Designing a nanobody against elongation factor Tu

The target, from Variovorax sp. elongation factor Tu (possibly a single domain): MLTTLTTDTVVPDIVVELRLLPTSRGGRMSPIRRGEYRAVFGVEGQYFSCRLFVSMPDGMAPGEVAHFGVQFLVPQVALPFFGVGTRFTLWDHRTIGRGVVLGVPGR

The starting nanobody: DVQLVESGGGLVQPGGSLRLSCAASESIANILVMAWYRQGPGEQRELVAVIMNNGNTSYADSVKGRFTISRDNAKNMVYLLMSNLRPEDTAVYYCNRTTEEPWGQGTQVTVSS

In silico complex, binder last:
Amino acid sequence: MLTTLTTDTVVPDIVVELRLLPTSRGGRMSPIRRGEYRAVFGVEGQYFSCRLFVSMPDGMAPGEVAHFGVQFLVPQVALPFFGVGTRFTLWDHRTIGRGVVLGVPGR
Amino acid sequence: DVQLVESGGGLVQPGGSLRLSCAASESIANILVMAWYRQGPGEQRELVAVIMNNGNTSYADSVKGRFTISRDNAKNMVYLLMSNLRPEDTAVYYCNRTTEEPWGQGTQVTVSS
Repeated sequence: MLTTLTTDTVVPDIVVELRLLPTSRGGRMSPIRRGEYRAVFGVEGQYFSCRLFVSMPDGMAPGEVAHFGVQFLVPQVALPFFGVGTRFTLWDHRTIGRGVVLGVPGR
Repeated sequence: DVQLVESGGGLVQPGGSLRLSCAASESIANILVMAWYRQGPGEQRELVAVIMNNGNTSYADSVKGRFTISRDNAKNMVYLLMSNLRPEDTAVYYCNRTTEEPWGQGTQVTVSS
């Protein structure tokens, strides 16, 4: 299992563990490519746009688990929904993954 | 595959302290995330504390200020120092590098007067 965390000079809003669903369970057909990924996290029926950086050379494949620093588009609206241990979904027209908040660095 | 073995649990009075240990079968120096979880009777397993390999820590609100996670890479150990224990801290405690299987046997902490 590979674990990856963005460590550049940008402080993320939250740190998460993220599991992509396997393709056989409705996940993506292909890896999320290396680079910036714009994502939507769902929690309590609400959806929050954010971004994370896939640093793995081959991207993040369906079924994989990894760790990410995440920046929300509108952190002041999103952060009240994401505490340490909060479970959330990764959304792209459907649930394609799920995750758990591991940390909230600004707190 | 890293094998993780929890120990140090026991029976303690409210307000007491315990230190839990997580022994790893191989080096943890390159493991980015190590964490403690707990599962109380009839409850789902919940995240308690997280330590990153850069030393950053995070805590669930219910334990913040009372619990301290630490790691000793030289000994391949992760610790959870629990202070000011309350009856609601009663649970089996697990250490893991993810929120998913596999889980060890855990170590039981019982806080009772």

Residues are numbered sequentially along each chain, not by an antibody scheme. The site lies mainly on the target's β-strands. Binder Val33, Leu47 and Val50 gather around target Leu102, whose backbone forms a hydrogen bond with binder Ser58. In CDR3, binder Thr99 and Glu100 meet target Glu17 and Arg19.

Every structure and binding outcome here is computed, and none is measured. Each variant carries replacements in the binder and is compared with the incumbent, the best design so far.

1. Problem: Could Ser58→Ala with Glu100→Ala weaken the interaction with the target? Solution: Yes, greatly, by prediction, and the starting design stays. No reliable complex emerges. Alanine can supply neither the hydrogen bond from Ser58 in CDR2 to the target Leu102 backbone nor the salt bridge from Glu100 to target Arg19. Either loss could contribute.

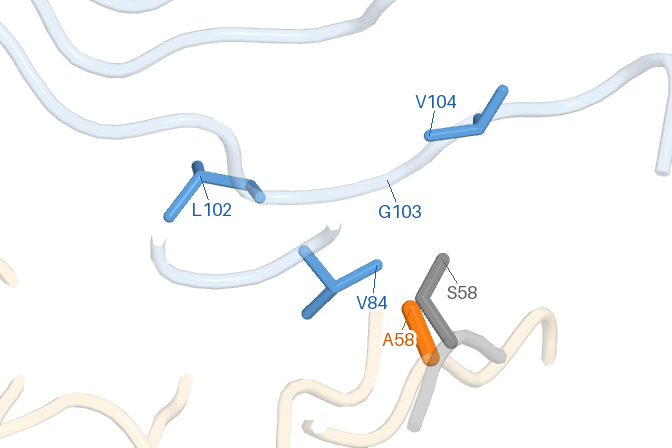
Ser58→Ala beside target Val84, Leu102 and Gly103, with the old side chain gray, the new one orange and target residues blue. Each close-up shows one of several predicted models, with close polar atoms joined by dashes; the discussion ignores those that don't recur across predictions.

2. Problem: Does the variant with Tyr59→Arg and Thr99→Ser bind more tightly or more loosely than the incumbent? Solution: More tightly, in the model, and it becomes the incumbent. Ser99 keeps threonine's hydrogen bonds to target Glu17 but gives up its packing against Glu17 and Val100. In CDR2, Arg59 only grazes target Val84, as tyrosine does. Elsewhere, binder Lys64 no longer lies near target Arg107. Easing that repulsion may help, but the local contacts offer no clear explanation.

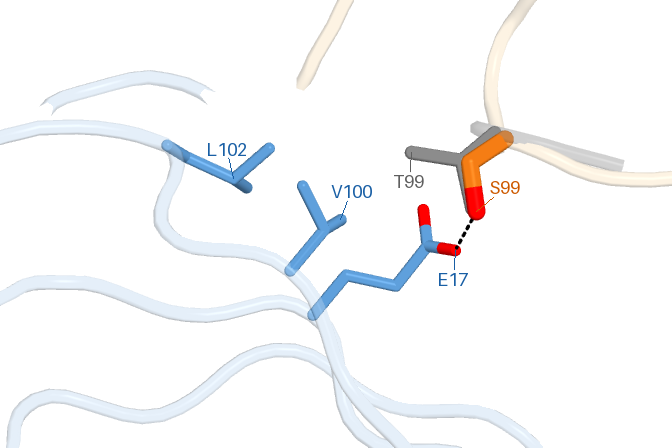
Thr99→Ser beside target Glu17, Val100 and Leu102.

3. Problem: Does Leu32→Val with Thr98→Lys weaken or strengthen the binder's grip? Solution: It sharply weakens the predicted grip, and the incumbent stays. The model cannot place the binder with confidence. In the incumbent, Leu32 in CDR1 rests against target His67, while Thr98 in CDR3 brushes target Glu17 and Val65. Valine may be too short to reach, or lysine too long to fit, despite the acid nearby.

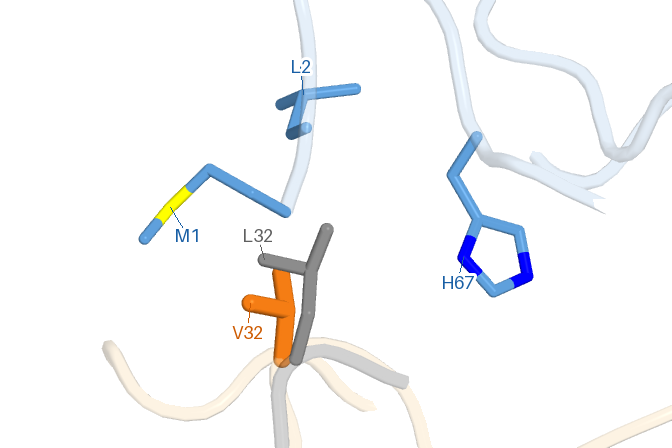
Leu32→Val, overlaid on the incumbent's pose, near target Met1, Leu2 and His67.

4. Problem: How would you describe the impact of Val33→Ile with Thr98→Lys on binding? Solution: Strongly negative, by prediction, so neither is kept. Again there is no dependable pose. Val33 in CDR1 nestles against target His67 and Leu102, where an extra carbon might crowd the fit. Lys98 is common to this variant and the previous one, which makes it a suspect without isolating it.

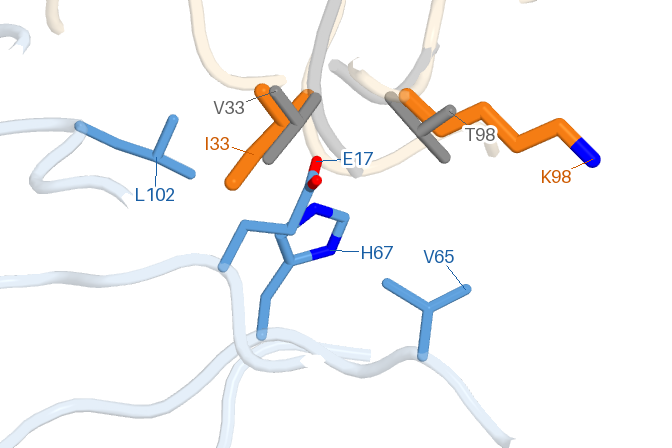
Val33→Ile and Thr98→Lys, overlaid on the incumbent's pose, near target Glu17, Val65, His67 and Leu102.

5. Problem: Could Met52→Phe with Asn54→Asp weaken the interaction? Solution: Unlikely; the model expects them to strengthen it, and both are carried forward. In CDR2, Met52 makes only glancing contact with target Val15, whereas Phe52 packs against target Leu2, Val15 and Leu102. A broad nonpolar ring plausibly fills this hydrophobic patch better. Asp54 lightly touches target Met1 and Leu2, where asparagine has no steady contact, and binder Ser58 gains packing against target Val84. The ring is the likelier contributor, though it is not tested alone.

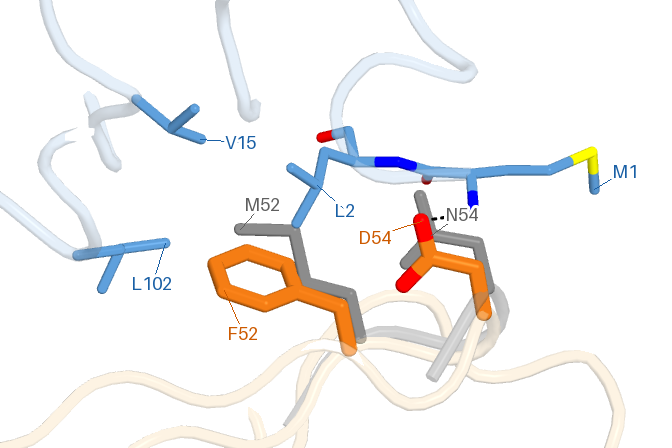
Met52→Phe and Asn54→Asp beside target Met1, Leu2, Val15 and Leu102.

6. Problem: Is binding tighter or looser with Phe52→Ala and Asp54→Tyr? Solution: Far looser, the model predicts, and the incumbent stands. No convincing complex forms. Alanine cannot span target Leu2, Val15 and Leu102 as the ring does. Tyrosine at 54, where aspartate only skims the target's N-terminus, evidently fails to compensate and may itself get in the way.

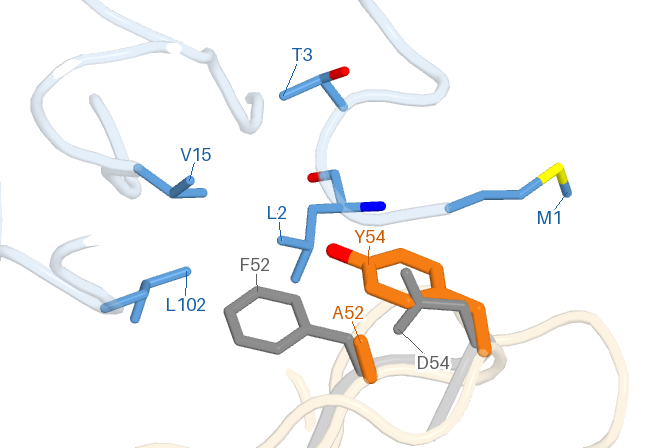
Phe52→Ala and Asp54→Tyr, overlaid on the incumbent's pose, near target Met1, Leu2, Val15 and Leu102.

7. Problem: Does Leu32→Met with Val50→Pro weaken or strengthen the grip? Solution: It weakens the modelled grip, and both are dropped. Leu32 by now packs against target Met1, Leu2 and His67, but methionine retains only His67. Pro50 in CDR2 contacts target Leu102 just as valine does. The lost N-terminal packing may explain the decline, although proline could also strain the binder's strand.

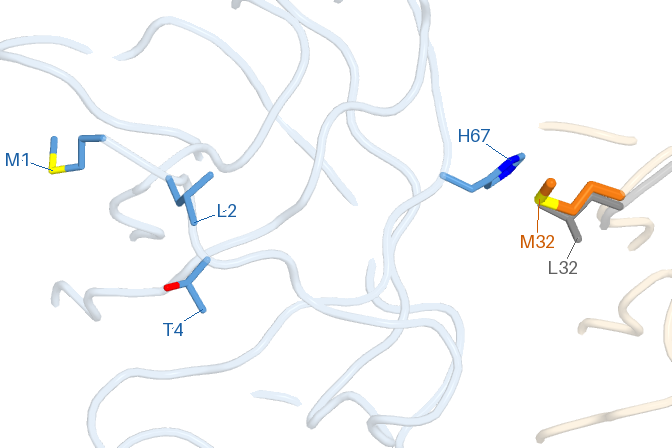
Leu32→Met beside target Met1, Leu2 and His67.

8. Problem: What is the impact of Ser58→Ile with Glu100→Arg? Solution: The predicted impact is severely negative, leaving the incumbent in place. The binder finds no trustworthy pose. Isoleucine might suit target Val84, but it has no hydroxyl for the Leu102 backbone. Arginine at 100 exchanges a salt bridge with target Arg19 for likely repulsion, even though it removes an acid from near target Glu17.

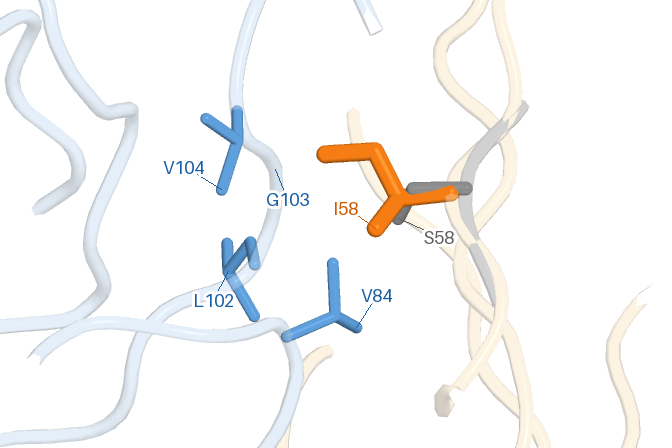
Ser58→Ile, overlaid on the incumbent's pose, near target Val84, Leu102 and Gly103.

9. Problem: Could Ser99→Asp with Glu100→Asp weaken the interaction? Solution: Unlikely; predicted binding strengthens, and this variant takes over as incumbent. Asp99 loses serine's side-chain hydrogen bond to target Glu17 but keeps the backbone one, gains a salt bridge to target Arg87 and packs against target Val100. Asp100 preserves the packing and salt bridge with target Arg19, without the close approach to Glu17. Binder Thr98 also settles against Glu17. Short acids seem able to reach the arginines while limiting repulsion from the glutamate.

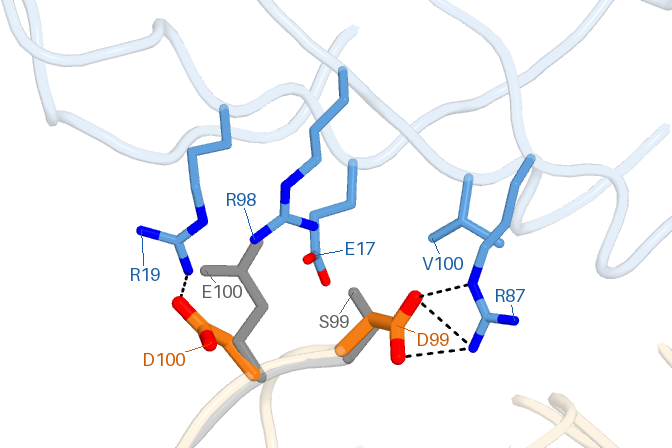
Ser99→Asp and Glu100→Asp beside target Glu17, Arg19, Arg87 and Val100.

10. Problem: Does the variant with Leu32→Phe and Phe52→Tyr bind more tightly or more loosely? Solution: More loosely, by prediction, so it is set aside. Where Leu32 contacts target Met1 and Leu2, Phe32 contacts Met1 and His67. Tyr52 keeps target Val15 and adds a hydrogen bond to the Leu102 backbone, but loses packing against Leu2 and Leu102. Both positions thus let go of Leu2, and the new bond apparently does not repay the lost nonpolar contact.

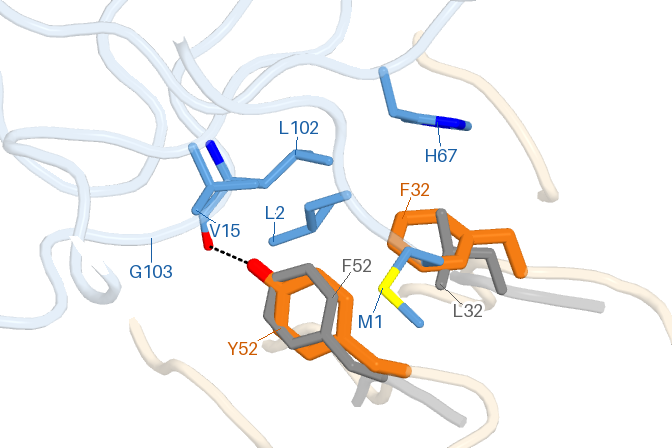
Leu32→Phe and Phe52→Tyr beside target Met1, Leu2, Val15, His67 and Leu102.

11. Problem: Does Ser58→Tyr with Arg59→Lys weaken or strengthen the grip? Solution: It weakens the computed grip greatly, and the incumbent remains. The binder's placement becomes uncertain. Lysine conserves the charge at a position that hardly meets target Val84, so suspicion falls on Tyr58. Its hydroxyl sits at the end of a bulky ring and probably cannot reproduce serine's bond to the target Leu102 backbone.

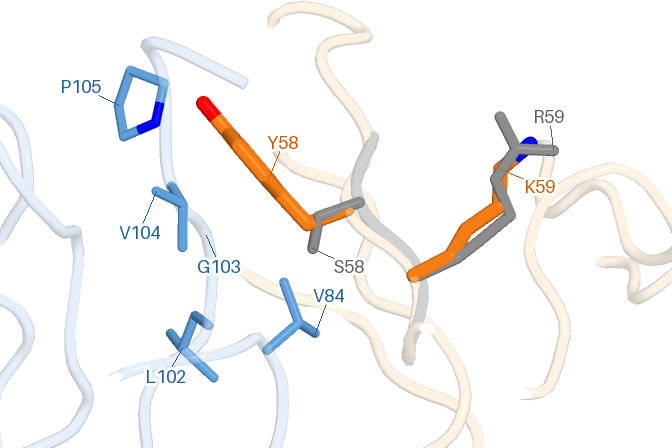
Ser58→Tyr and Arg59→Lys, overlaid on the incumbent's pose, near target Val84, Leu102 and Gly103.

12. Problem: How do Asp99→Pro and Asp100→Glu affect binding? Solution: Very negatively, in the model, and neither is adopted. No credible pose results. Proline has no charge for target Arg87 and no backbone NH to offer target Glu17. Glutamate at 100 pairs with target Arg19 in earlier incumbents, so proline is the more probable cause.

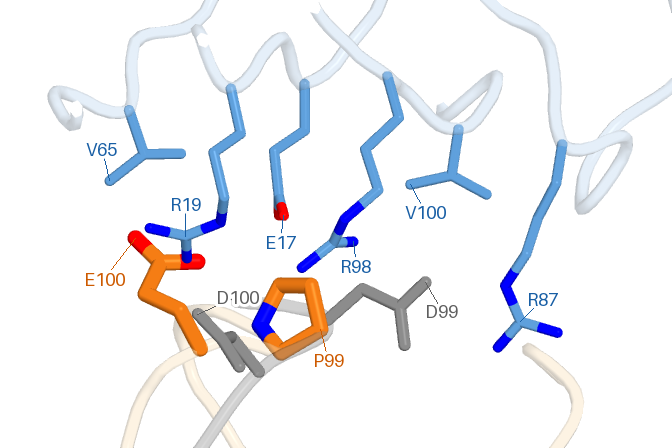
Asp99→Pro and Asp100→Glu, overlaid on the incumbent's pose, near target Glu17, Arg19, Arg87 and Val100.

13. Problem: Could Arg59→Tyr with Asp100→Ala weaken the interaction? Solution: Unlikely; predicted binding stays similar, and the incumbent is retained. Either residue at 59 just brushes target Val84. Ala100 gives up the salt bridge and nearly all contact with target Arg19. That bridge therefore looks dispensable here, unless tyrosine offsets its loss, which points toward Ser58→Ala as the trouble in the first variant.

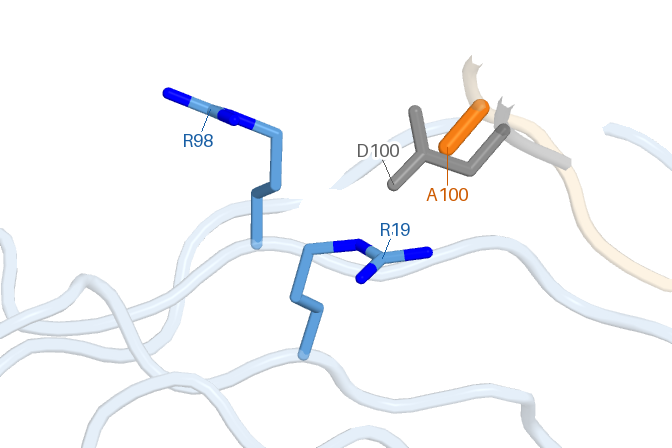
Asp100→Ala beside target Arg19 and Arg98.

14. Problem: Is binding tighter or looser with Ser58→Val and Asp99→Glu? Solution: It is predicted to be much looser, and both are discarded. The model settles on no reliable arrangement. Valine lacks serine's hydroxyl for the target Leu102 backbone. Glutamate keeps the charge at 99, but its extra length may suit target Arg87 poorly or bring it near Glu17. The two effects cannot be separated.

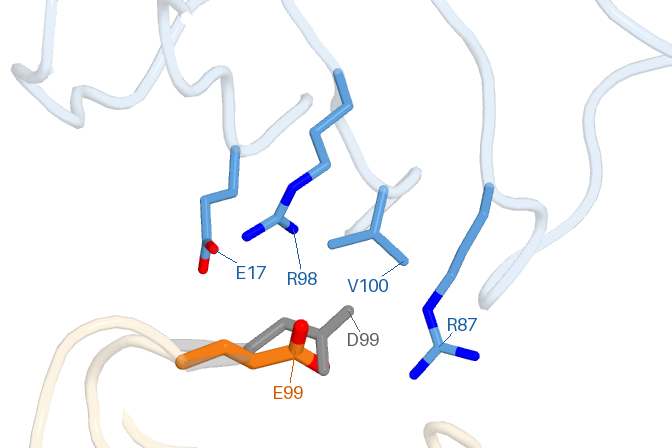
Asp99→Glu, overlaid on the incumbent's pose, near target Glu17, Arg87 and Val100.

15. Problem: Does Phe52→Met with Asp99→Thr weaken or strengthen the grip? Solution: It weakens the predicted grip drastically, so the incumbent holds. No well-supported pose is found. The variant gives up both the ring against target Leu2, Val15 and Leu102 and the acid paired with target Arg87. Yet the starting design docks with Met52 and Thr99, so these contacts do not fully explain the size of the loss.

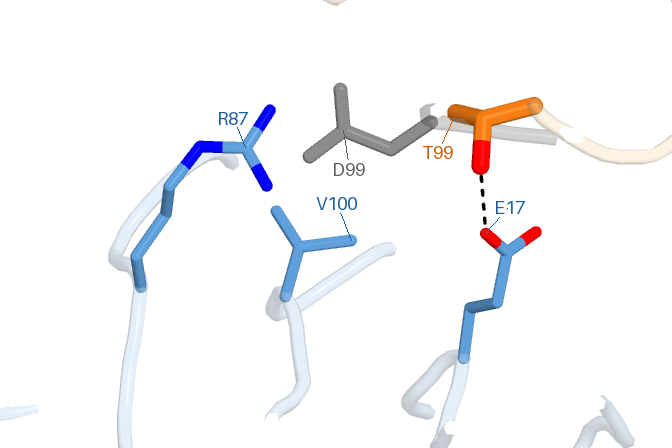
Asp99→Thr beside target Glu17, Arg87 and Val100.

16. Problem: How would you describe the impact of Thr98→Arg with Asp99→Tyr? Solution: Strongly negative, by prediction, and the incumbent is unchanged. The complex cannot be modelled with confidence. Thr98 lies against target Glu17, where arginine offers an opposite charge but, like lysine, may be too long. Tyrosine at 99 removes the partner of target Arg87 and adds bulk beside target Val100.

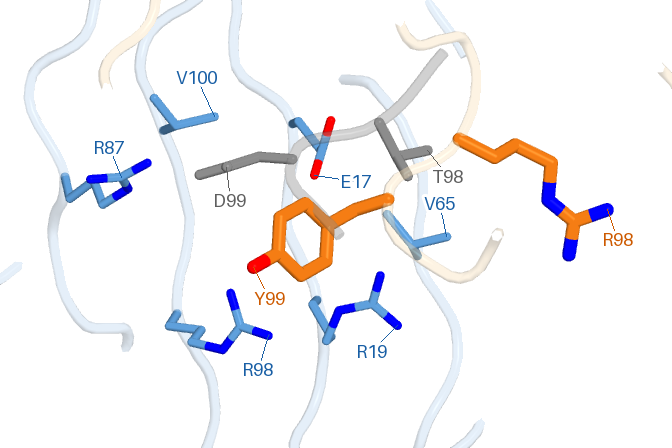
Thr98→Arg and Asp99→Tyr, overlaid on the incumbent's pose, near target Glu17, Val65, Arg87 and Val100.

The best design is variant 9, with a confidently modelled interface and far better predicted binding than the start. It carries Met52→Phe, Asn54→Asp, Tyr59→Arg, Thr99→Asp and Glu100→Asp.

Its sequence: DVQLVESGGGLVQPGGSLRLSCAASESIANILVMAWYRQGPGEQRELVAVIFNDGNTSRADSVKGRFTISRDNAKNMVYLLMSNLRPEDTAVYYCNRTDDEPWGQGTQVTVSS

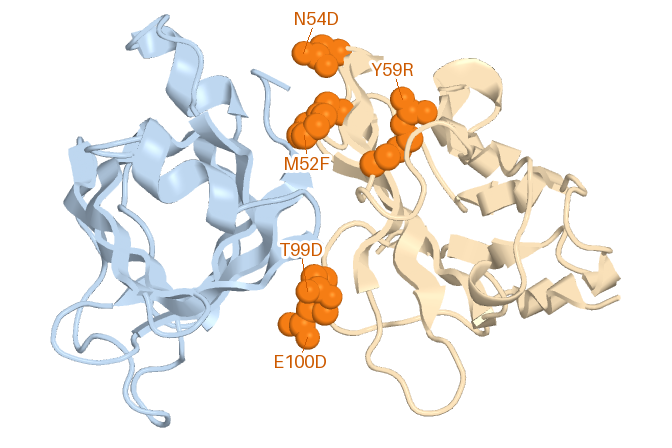
The whole final complex, with the target pale blue, the binder pale orange and side chains that differ from the start as orange spheres.

What does this target want from a binder? The predictions favor nonpolar packing around target Leu102, supplied by binder Val33, Leu47, Val50 and Phe52, with the ring also covering target Leu2 and Val15, and binder Leu32 against target Met1 and Leu2. They favor a small hydroxyl at binder 58, serine, for the target Leu102 backbone. In CDR3 they favor a compact Thr98 against target Glu17 and a short acid at 99, which pairs with target Arg87 while its backbone bonds to Glu17. Binder Asp100 pairs with target Arg19, but positions 59 and 100 appear more forgiving.

Because the replacements come in pairs, the cautions are inferences. The predictions argue against replacing Ser58 or Leu32, removing or hydroxylating the ring at 52, placing long positive side chains at 98 or arginine at 100, and putting proline or a larger residue at 99.